A minibinder for a DUF721 protein, mutant by mutant

Our target is a DUF721 domain-containing protein from Nitrospirales.

The target sequence: MTQSKKMLFPFTPLSVAVNHFIRNCGLEGKLREYTLKDRWDEIVGEPISSHARPDTIRFGTLYVLVDSSAWLQQLTFLKPELIRKIENNMNENIIKDIIFRLGLQPPSRS

The starting binder: PERTAMIIAAGQALYRRIYDAYMAPGSTMSRADLREQLRVVGFLIGSMKPQLPRELREEARRNN

Here is the predicted structure of the unmutated complex.
């Protein structure tokens, strides 16, 4: 079911103010980026979530940081499946393409 | 720059309203919903603040 009148949160006085802020300031795209990042582990699952992290979305392209060349190559082959997983979870076609880049994961475990 | 600052200020004021509701017992709103609203608004504010150039943020930190 679509959100009532495109409300992003349940009907409450503060949720109305939050939805109004997002819509009036044109922040719907950034909200979708937040949502994708928040659900990333659920969408891609282990072991991918431990080796690849979403960076940003620009013009329908999701940029993903990967921790090794081997993972970059493997995920490039899996790109169509990853796009389908994102679409299924988000119920939207928010990503047309994914670009994988080598990058450092946060050093919380090294 | 001036428009972005006004949007950030509006977002910060909204964040404070949500935070006050979250800290106040007896709110009719779900605490989980309030916490999620804080996370979302905080993310949106942070994404609009001036950033170091991408090269400095990602590569120059490692190289310098």
């Amino acid at each position: 079911m679509t959100q009532s009148k495109k409300m992003l949160f349940p009907f409450t006085p503060l949720s109305v103010a939050v939805n109004h802020f997002i819509r009036n300031c044109g922040l719907e795209g950034k909200l979708r980026e937040y949502t994708l990042k928040d659900r990333w582990d659920e969408i891609v699952g282990e072991p991918i979530s431990s080796h690849a992290r979403p960076d940003t979305i620009r013009f329908g392209t999701l940029y993903v940081l990967v921790d090794s060349s081997a993972w970059l190559q493997q995920l490039t082959f899996l790109k169509p499946e990853l796009i389908r997983k994102i679409e299924n979870n988000m119920n939207e076609n928010i990503i047309k393409d994914i670009i994988f880049r080598l990058g450092l994961q946060p050093p919380s475990r090294s | 720059p001036e428009r972005t600052a006004m949007i950030i200020a509006a977002g910060q004021a909204l964040y404070r309203r949500i935070y006050d509701a979250y800290m106040a017992p007896g709110s009719t709103m779900s605490r989980a919903d309030l916490r999620e609203q804080l996370r979302v608004v905080g993310f949106l504010i942070g994404s609009m603040k001036p950033q170091l150039p991408r090269e400095l943020r990602e590569e120059a930190r490692r190289n310098n």

Every structure and binding effect here is predicted by computer, not measured in a laboratory.

Once we introduce G11L, the predicted interaction weakens sharply. Gly11, in the binder's first helix, only grazes the target's Phe21, and with leucine there is no reliable bound structure. Perhaps the helix lies too close to the target to fit a bulky side chain. We keep glycine.

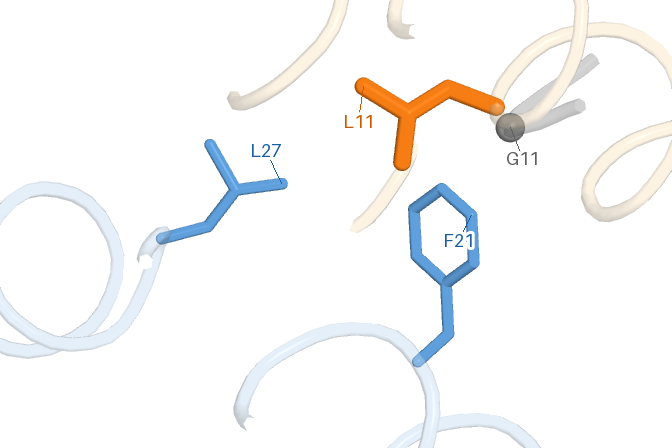
G11L near the target's Phe21 and Leu27, with the old residue gray, the new one orange and target residues blue. Each close-up shows one of several predicted models, with close polar atoms joined by dashes; some don't hold up in repeat predictions, and the text doesn't count them.

Introducing Q37M, L44I and Q51E, all in the second helix, increases the predicted affinity. Met37 keeps glutamine's contacts with the target's Phe9, Ser15 and Val18 and adds Leu14, a mostly greasy patch that plausibly suits methionine. Ile44 meets the same partners as leucine, and position 51 has no stable contact before or after. We cannot divide the credit, and all three replacements carry forward.

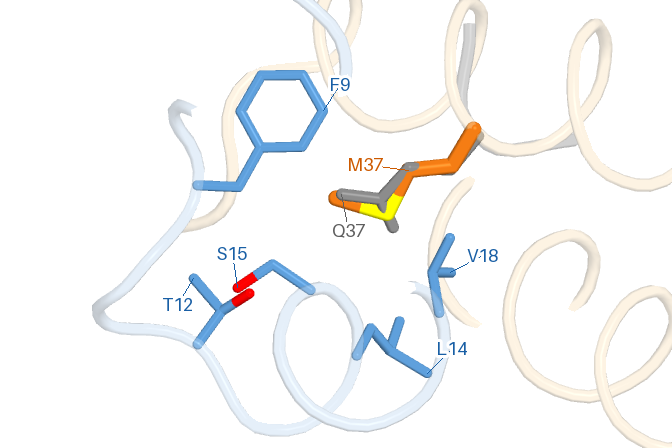
Q37M among the target's Phe9, Leu14, Ser15 and Val18.

If we test A10I with E51K, the mutant is expected to fall far behind the best design so far. Ile10 presses on the target's Phe21, which alanine only brushed, while Lys51 finds no regular partner. Elsewhere, some hydrophobic contacts appear, but the binder's Glu36 and Val40 lose hold of the target's Tyr34. The larger residue may shift the fit, though the charge reversal could also matter. Neither stays.

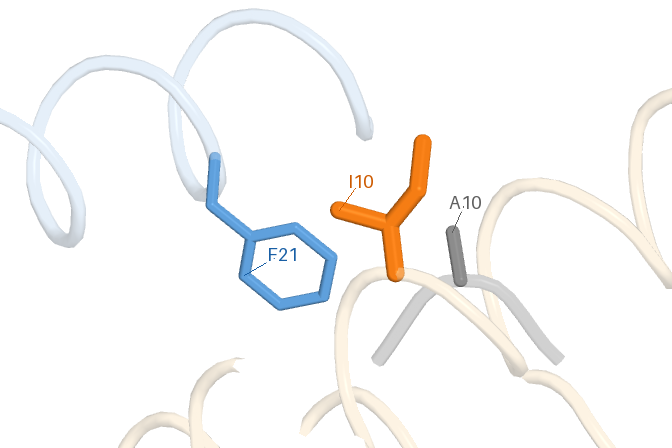
A10I beside the target's Phe21.

Take I44V against the best design so far: the prediction is much worse. The binder's Ile44 rests on the target's Ile22, Leu27 and Lys30, whereas the valine mutant has no dependable binding arrangement. Valine is one carbon smaller and probably cannot fill this space, so we keep isoleucine.

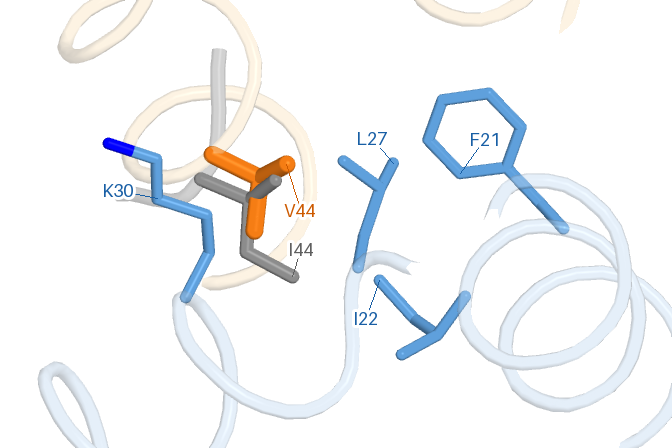
I44V facing the target's Phe21, Ile22, Leu27 and Lys30.

Once E2F goes in, the modelled interaction strengthens. Position 2, at the start of the first helix, has no consistent target contact as either glutamate or phenylalanine, so the contacts leave this gain unexplained. We carry Phe2 forward.

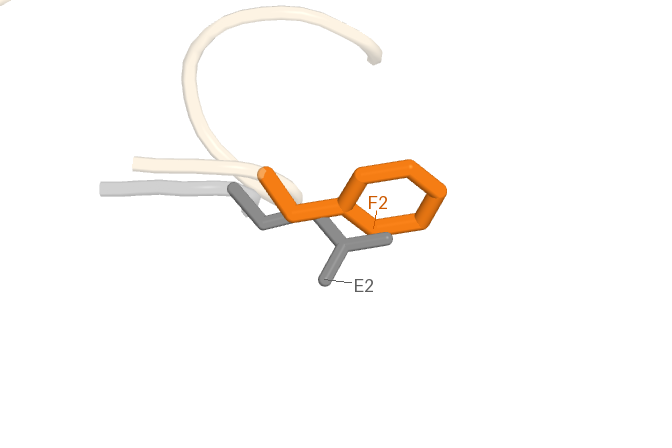
E2F, with no target residue near enough to draw.

Introducing P50D and P53A raises the computed affinity. Neither position holds the target before or after, but the binder's Ile44 now reaches the target's Phe21, and its Ser47 lies against the target's Lys30. Proline interrupts helical hydrogen bonding, so removing these two may let the second helix settle. Both join the best design so far.

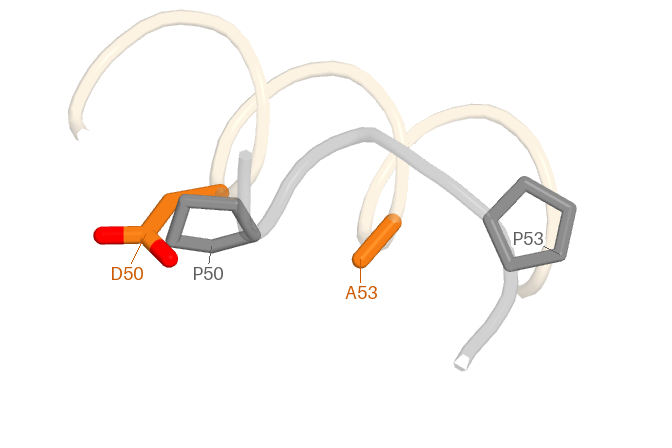
P50D and P53A, with no target residue close enough to show.

If we try R39Q with F43K, we expect it to trail the best design so far by a long way. In the second helix, Arg39 hydrogen-bonds to the target's Tyr34 and forms a salt bridge with Asp38; neutral glutamine loses both. The binder's Phe43 covers the target's Glu33, Tyr34 and Lys37, while lysine retains only Tyr34. Either loss could matter, and we drop both replacements.

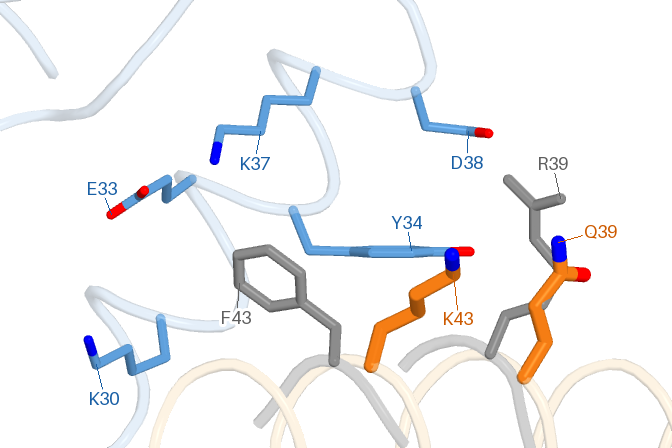
F43K and R39Q opposite the target's Glu33, Tyr34, Lys37 and Asp38.

For I18L with Y22F, both in the first helix, the prediction is about equal to the best design so far. Leu18 keeps isoleucine's contact with the target's Leu14 and adds Val18, but the binder's Met37 loses that same Leu14, so the changes may cancel. Position 22 has no lasting contact either way. We adopt neither.

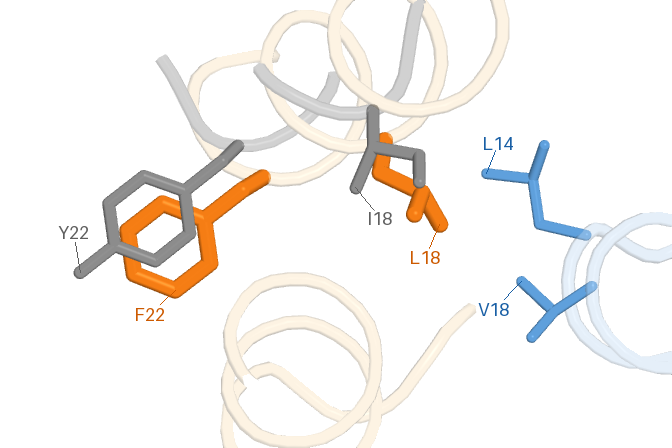
I18L and Y22F, with the target's Leu14 and Val18.

Once F43Y and S47N are introduced, predicted binding weakens greatly. Tyr43 still lies on the target's Tyr34 and Lys37 but loses Glu33. Asn47, like serine, hydrogen-bonds to the target's Lys30. Such modest contact changes hardly explain so large a drop, and we set the pair aside.

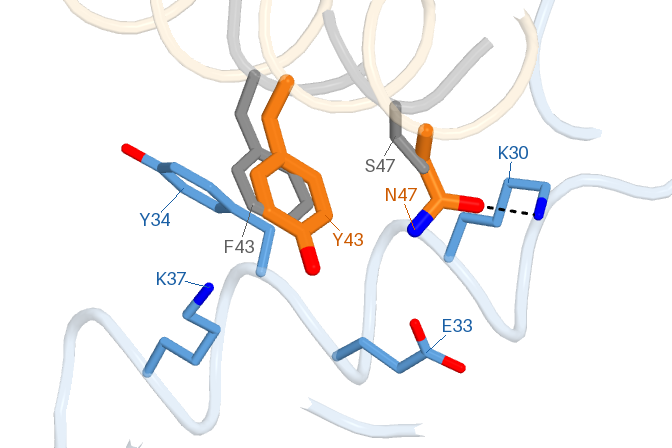
F43Y and S47N beside the target's Lys30, Glu33, Tyr34 and Lys37.

Introducing R17Q, A21V and M48G cuts the predicted affinity severely. In the first helix, Arg17 leans on the target's Leu14 and Ala21 skims it; in the second, Met48 covers the target's Leu27 and Lys30. The mutant yields no trustworthy complex. Glycine removes a whole side chain and tends to loosen helices, but we cannot single it out. None is kept.

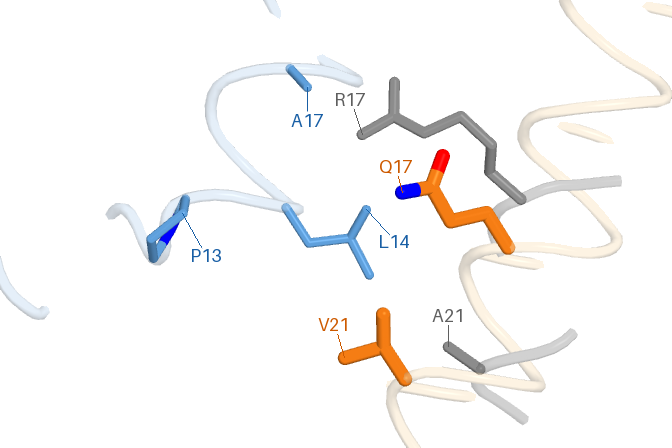
R17Q and A21V near the target's Pro13, Leu14 and Ala17.

If I44L is tested, it should by prediction finish about level with the best design so far. Leucine, our starting residue, keeps the target's Ile22, Leu27 and Lys30 while giving up Phe21. Alongside the valine result, this suggests that size matters more here than branching, and that L44I contributed little to the earlier gain. Ile44 stays.

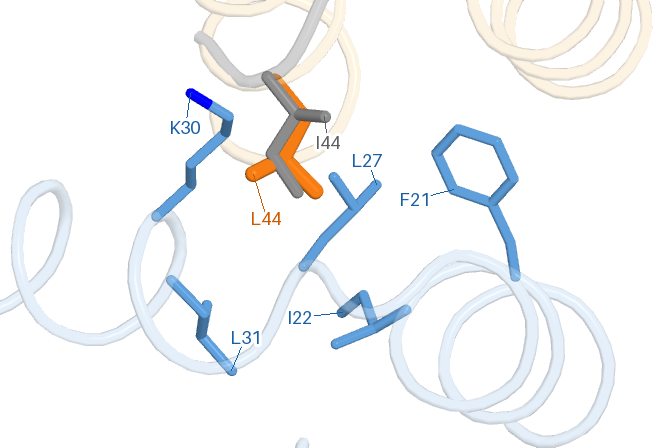
I44L among the target's Phe21, Ile22, Leu27 and Lys30.

Now compare I7N, R39I and F43L with the best design so far: together they are predicted to be far worse. Ile7, in the first helix, rests on the target's Phe21 and Cys25, a nonpolar surface seemingly ill suited to asparagine. The other replacements remove the charge facing the target's Asp38 and the ring on its Tyr34. No reliable complex emerges to separate these effects, and we discard all three.

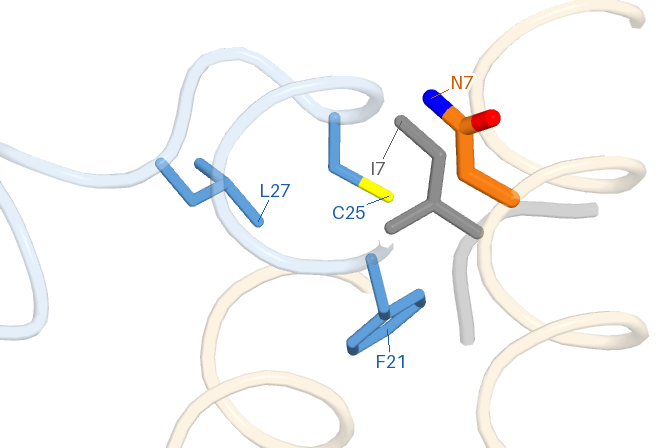
I7N near the target's Phe21, Cys25 and Leu27.

Once I7M is introduced alone, the predicted interaction remains much the same. Methionine keeps the target's Cys25, although both it and the binder's Ile44 let go of Phe21. Position 7 apparently tolerates another sizeable hydrophobic residue, but we stay with isoleucine.

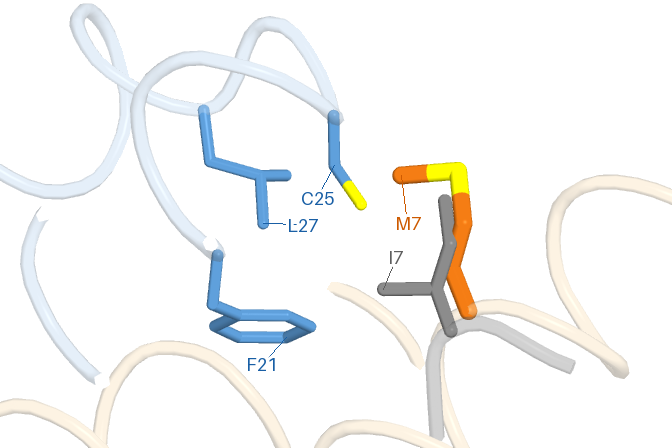
I7M beside the target's Phe21, Cys25 and Leu27.

Introducing A21W and F43R lowers the computed affinity drastically. The binder's Ala21 lightly touches the target's Leu14, and its Phe43 spreads over Glu33, Tyr34 and Lys37; the mutant has no convincing placement. Tryptophan may crowd the first site, and arginine may be repelled by the target's Lys37 at the second. We keep neither.

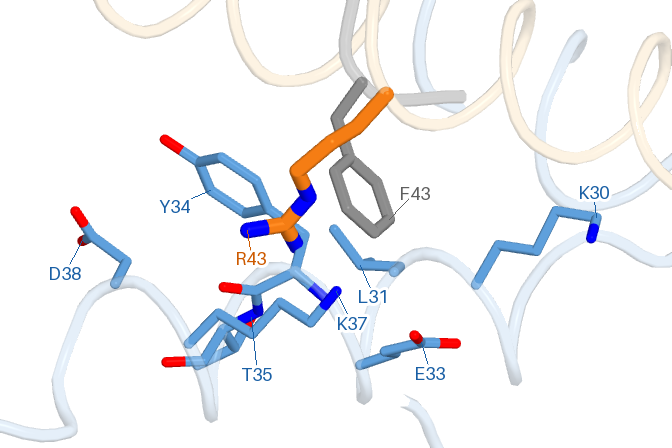
F43R laid onto the earlier design's pose, near the target's Glu33, Tyr34 and Lys37.

If we test R39W, S47N and M48A, the mutant is expected to land well behind the best design so far. Tryptophan cannot supply the binder's salt bridge to the target's Asp38, asparagine enlarges the residue facing Lys30, and alanine offers little to Leu27. With no dependable bound structure, these remain possible causes only, and none of the replacements carries forward.

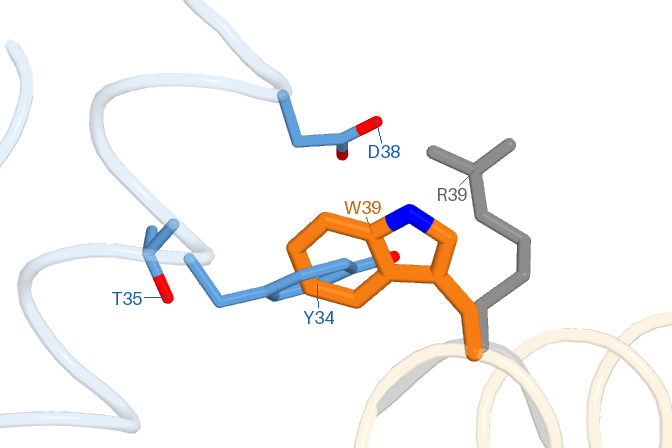
R39W laid onto the earlier design's pose, near the target's Tyr34 and Asp38.

Set L14I with R54D against the best design so far, and the prediction is roughly equivalent. The binder's Leu14, in the first helix, touches the target's Ala17, Val18 and Phe21; isoleucine keeps only Phe21. Meanwhile, Asp54 removes a positive charge that sat near the target's Arg58. Less repulsion may offset poorer packing, or both effects may be small. We leave them out.

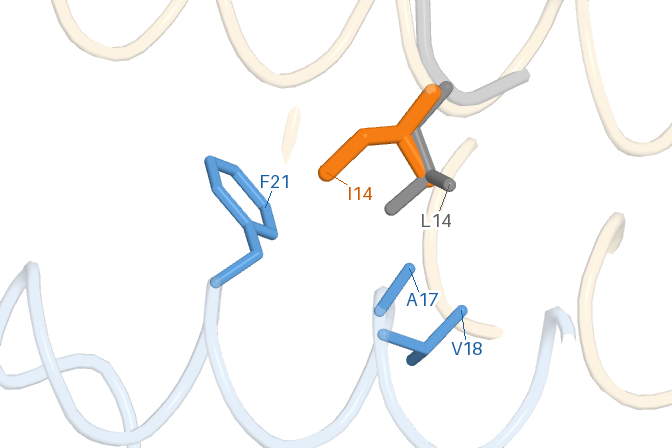
L14I facing the target's Ala17, Val18 and Phe21.

Once R3H, I7M and F43H go in, the modelled interaction becomes much weaker. His3 loses arginine's hydrogen bond to the backbone of the target's Cys25, Met7 again misses Phe21, and His43 holds only Tyr34. Since I7M alone made little difference, suspicion falls on the histidines, separately or together. We retain none.

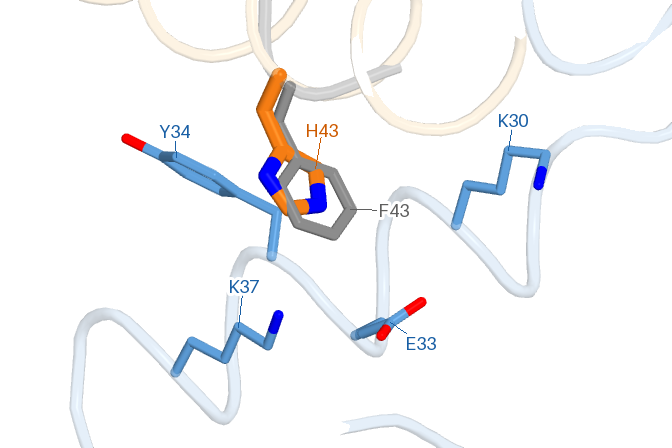
F43H beside the target's Lys30, Glu33, Tyr34 and Lys37.

Introducing I7P and F43L decreases the predicted affinity steeply. Proline may distort the first helix where Ile7 meets the target's Phe21 and Cys25, and leucine lacks the broad ring that lay on the target's Tyr34. The mutant gives no credible complex, and we drop both.

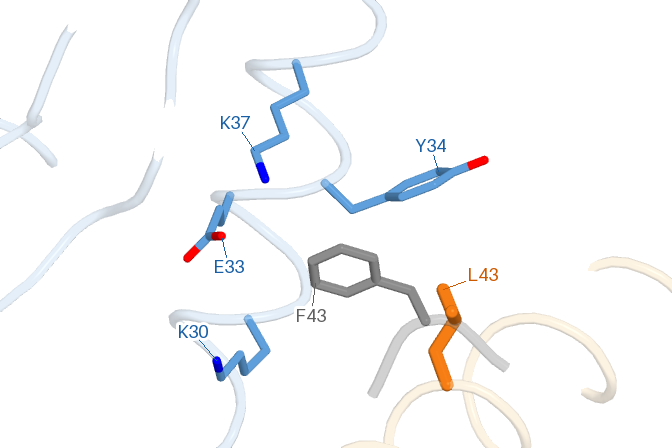
F43L near the target's Lys30, Glu33, Tyr34 and Lys37.

Our overall best carries E2F, Q37M, L44I, P50D, Q51E and P53A. It is predicted to bind far better than the starting design, with a confidently modelled interface.

Its sequence: PFRTAMIIAAGQALYRRIYDAYMAPGSTMSRADLREMLRVVGFIIGSMKDELARELREEARRNN

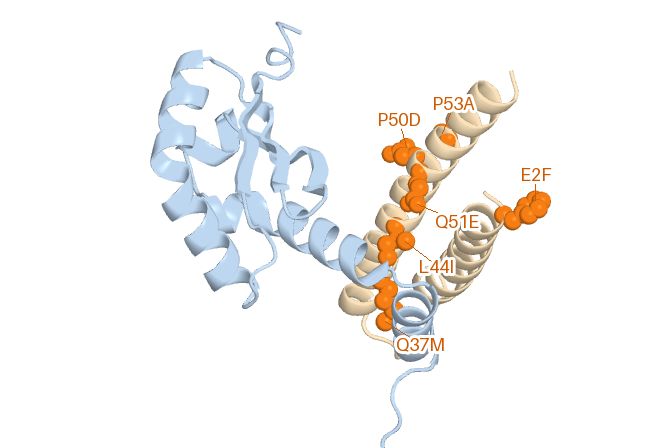
The final complex, with the target pale blue, the binder pale orange and side chains changed from the start as orange spheres.

So what does this target want? The predictions favor two helices covering its hydrophobic surface, from Leu14 through Val18 and Phe21 to Leu27. On the binder, that means isoleucine or methionine at 7, isoleucine or leucine at 44, and the nonpolar Leu14, Ile18, Met37, Val40, Val41 and Met48. They favor glycine at 11 and, less certainly, alanine at 10.

Around that core, the preferred model sets the binder's Phe43 and Arg39 on the target's Tyr34, with Arg39 also pairing with Asp38. The binder's Ser47 and Glu51 engage the target's Lys30, and its Arg3 reaches the backbone of Cys25. Every mutant that changed position 39 or 43 is predicted to bind much worse, though each carried other replacements too.

Finally, the predictions argue against leucine at 11 and valine at 44, and they favor Phe2 and the paired removal of prolines at 50 and 53, so positions that make no steady contact deserve our attention as well.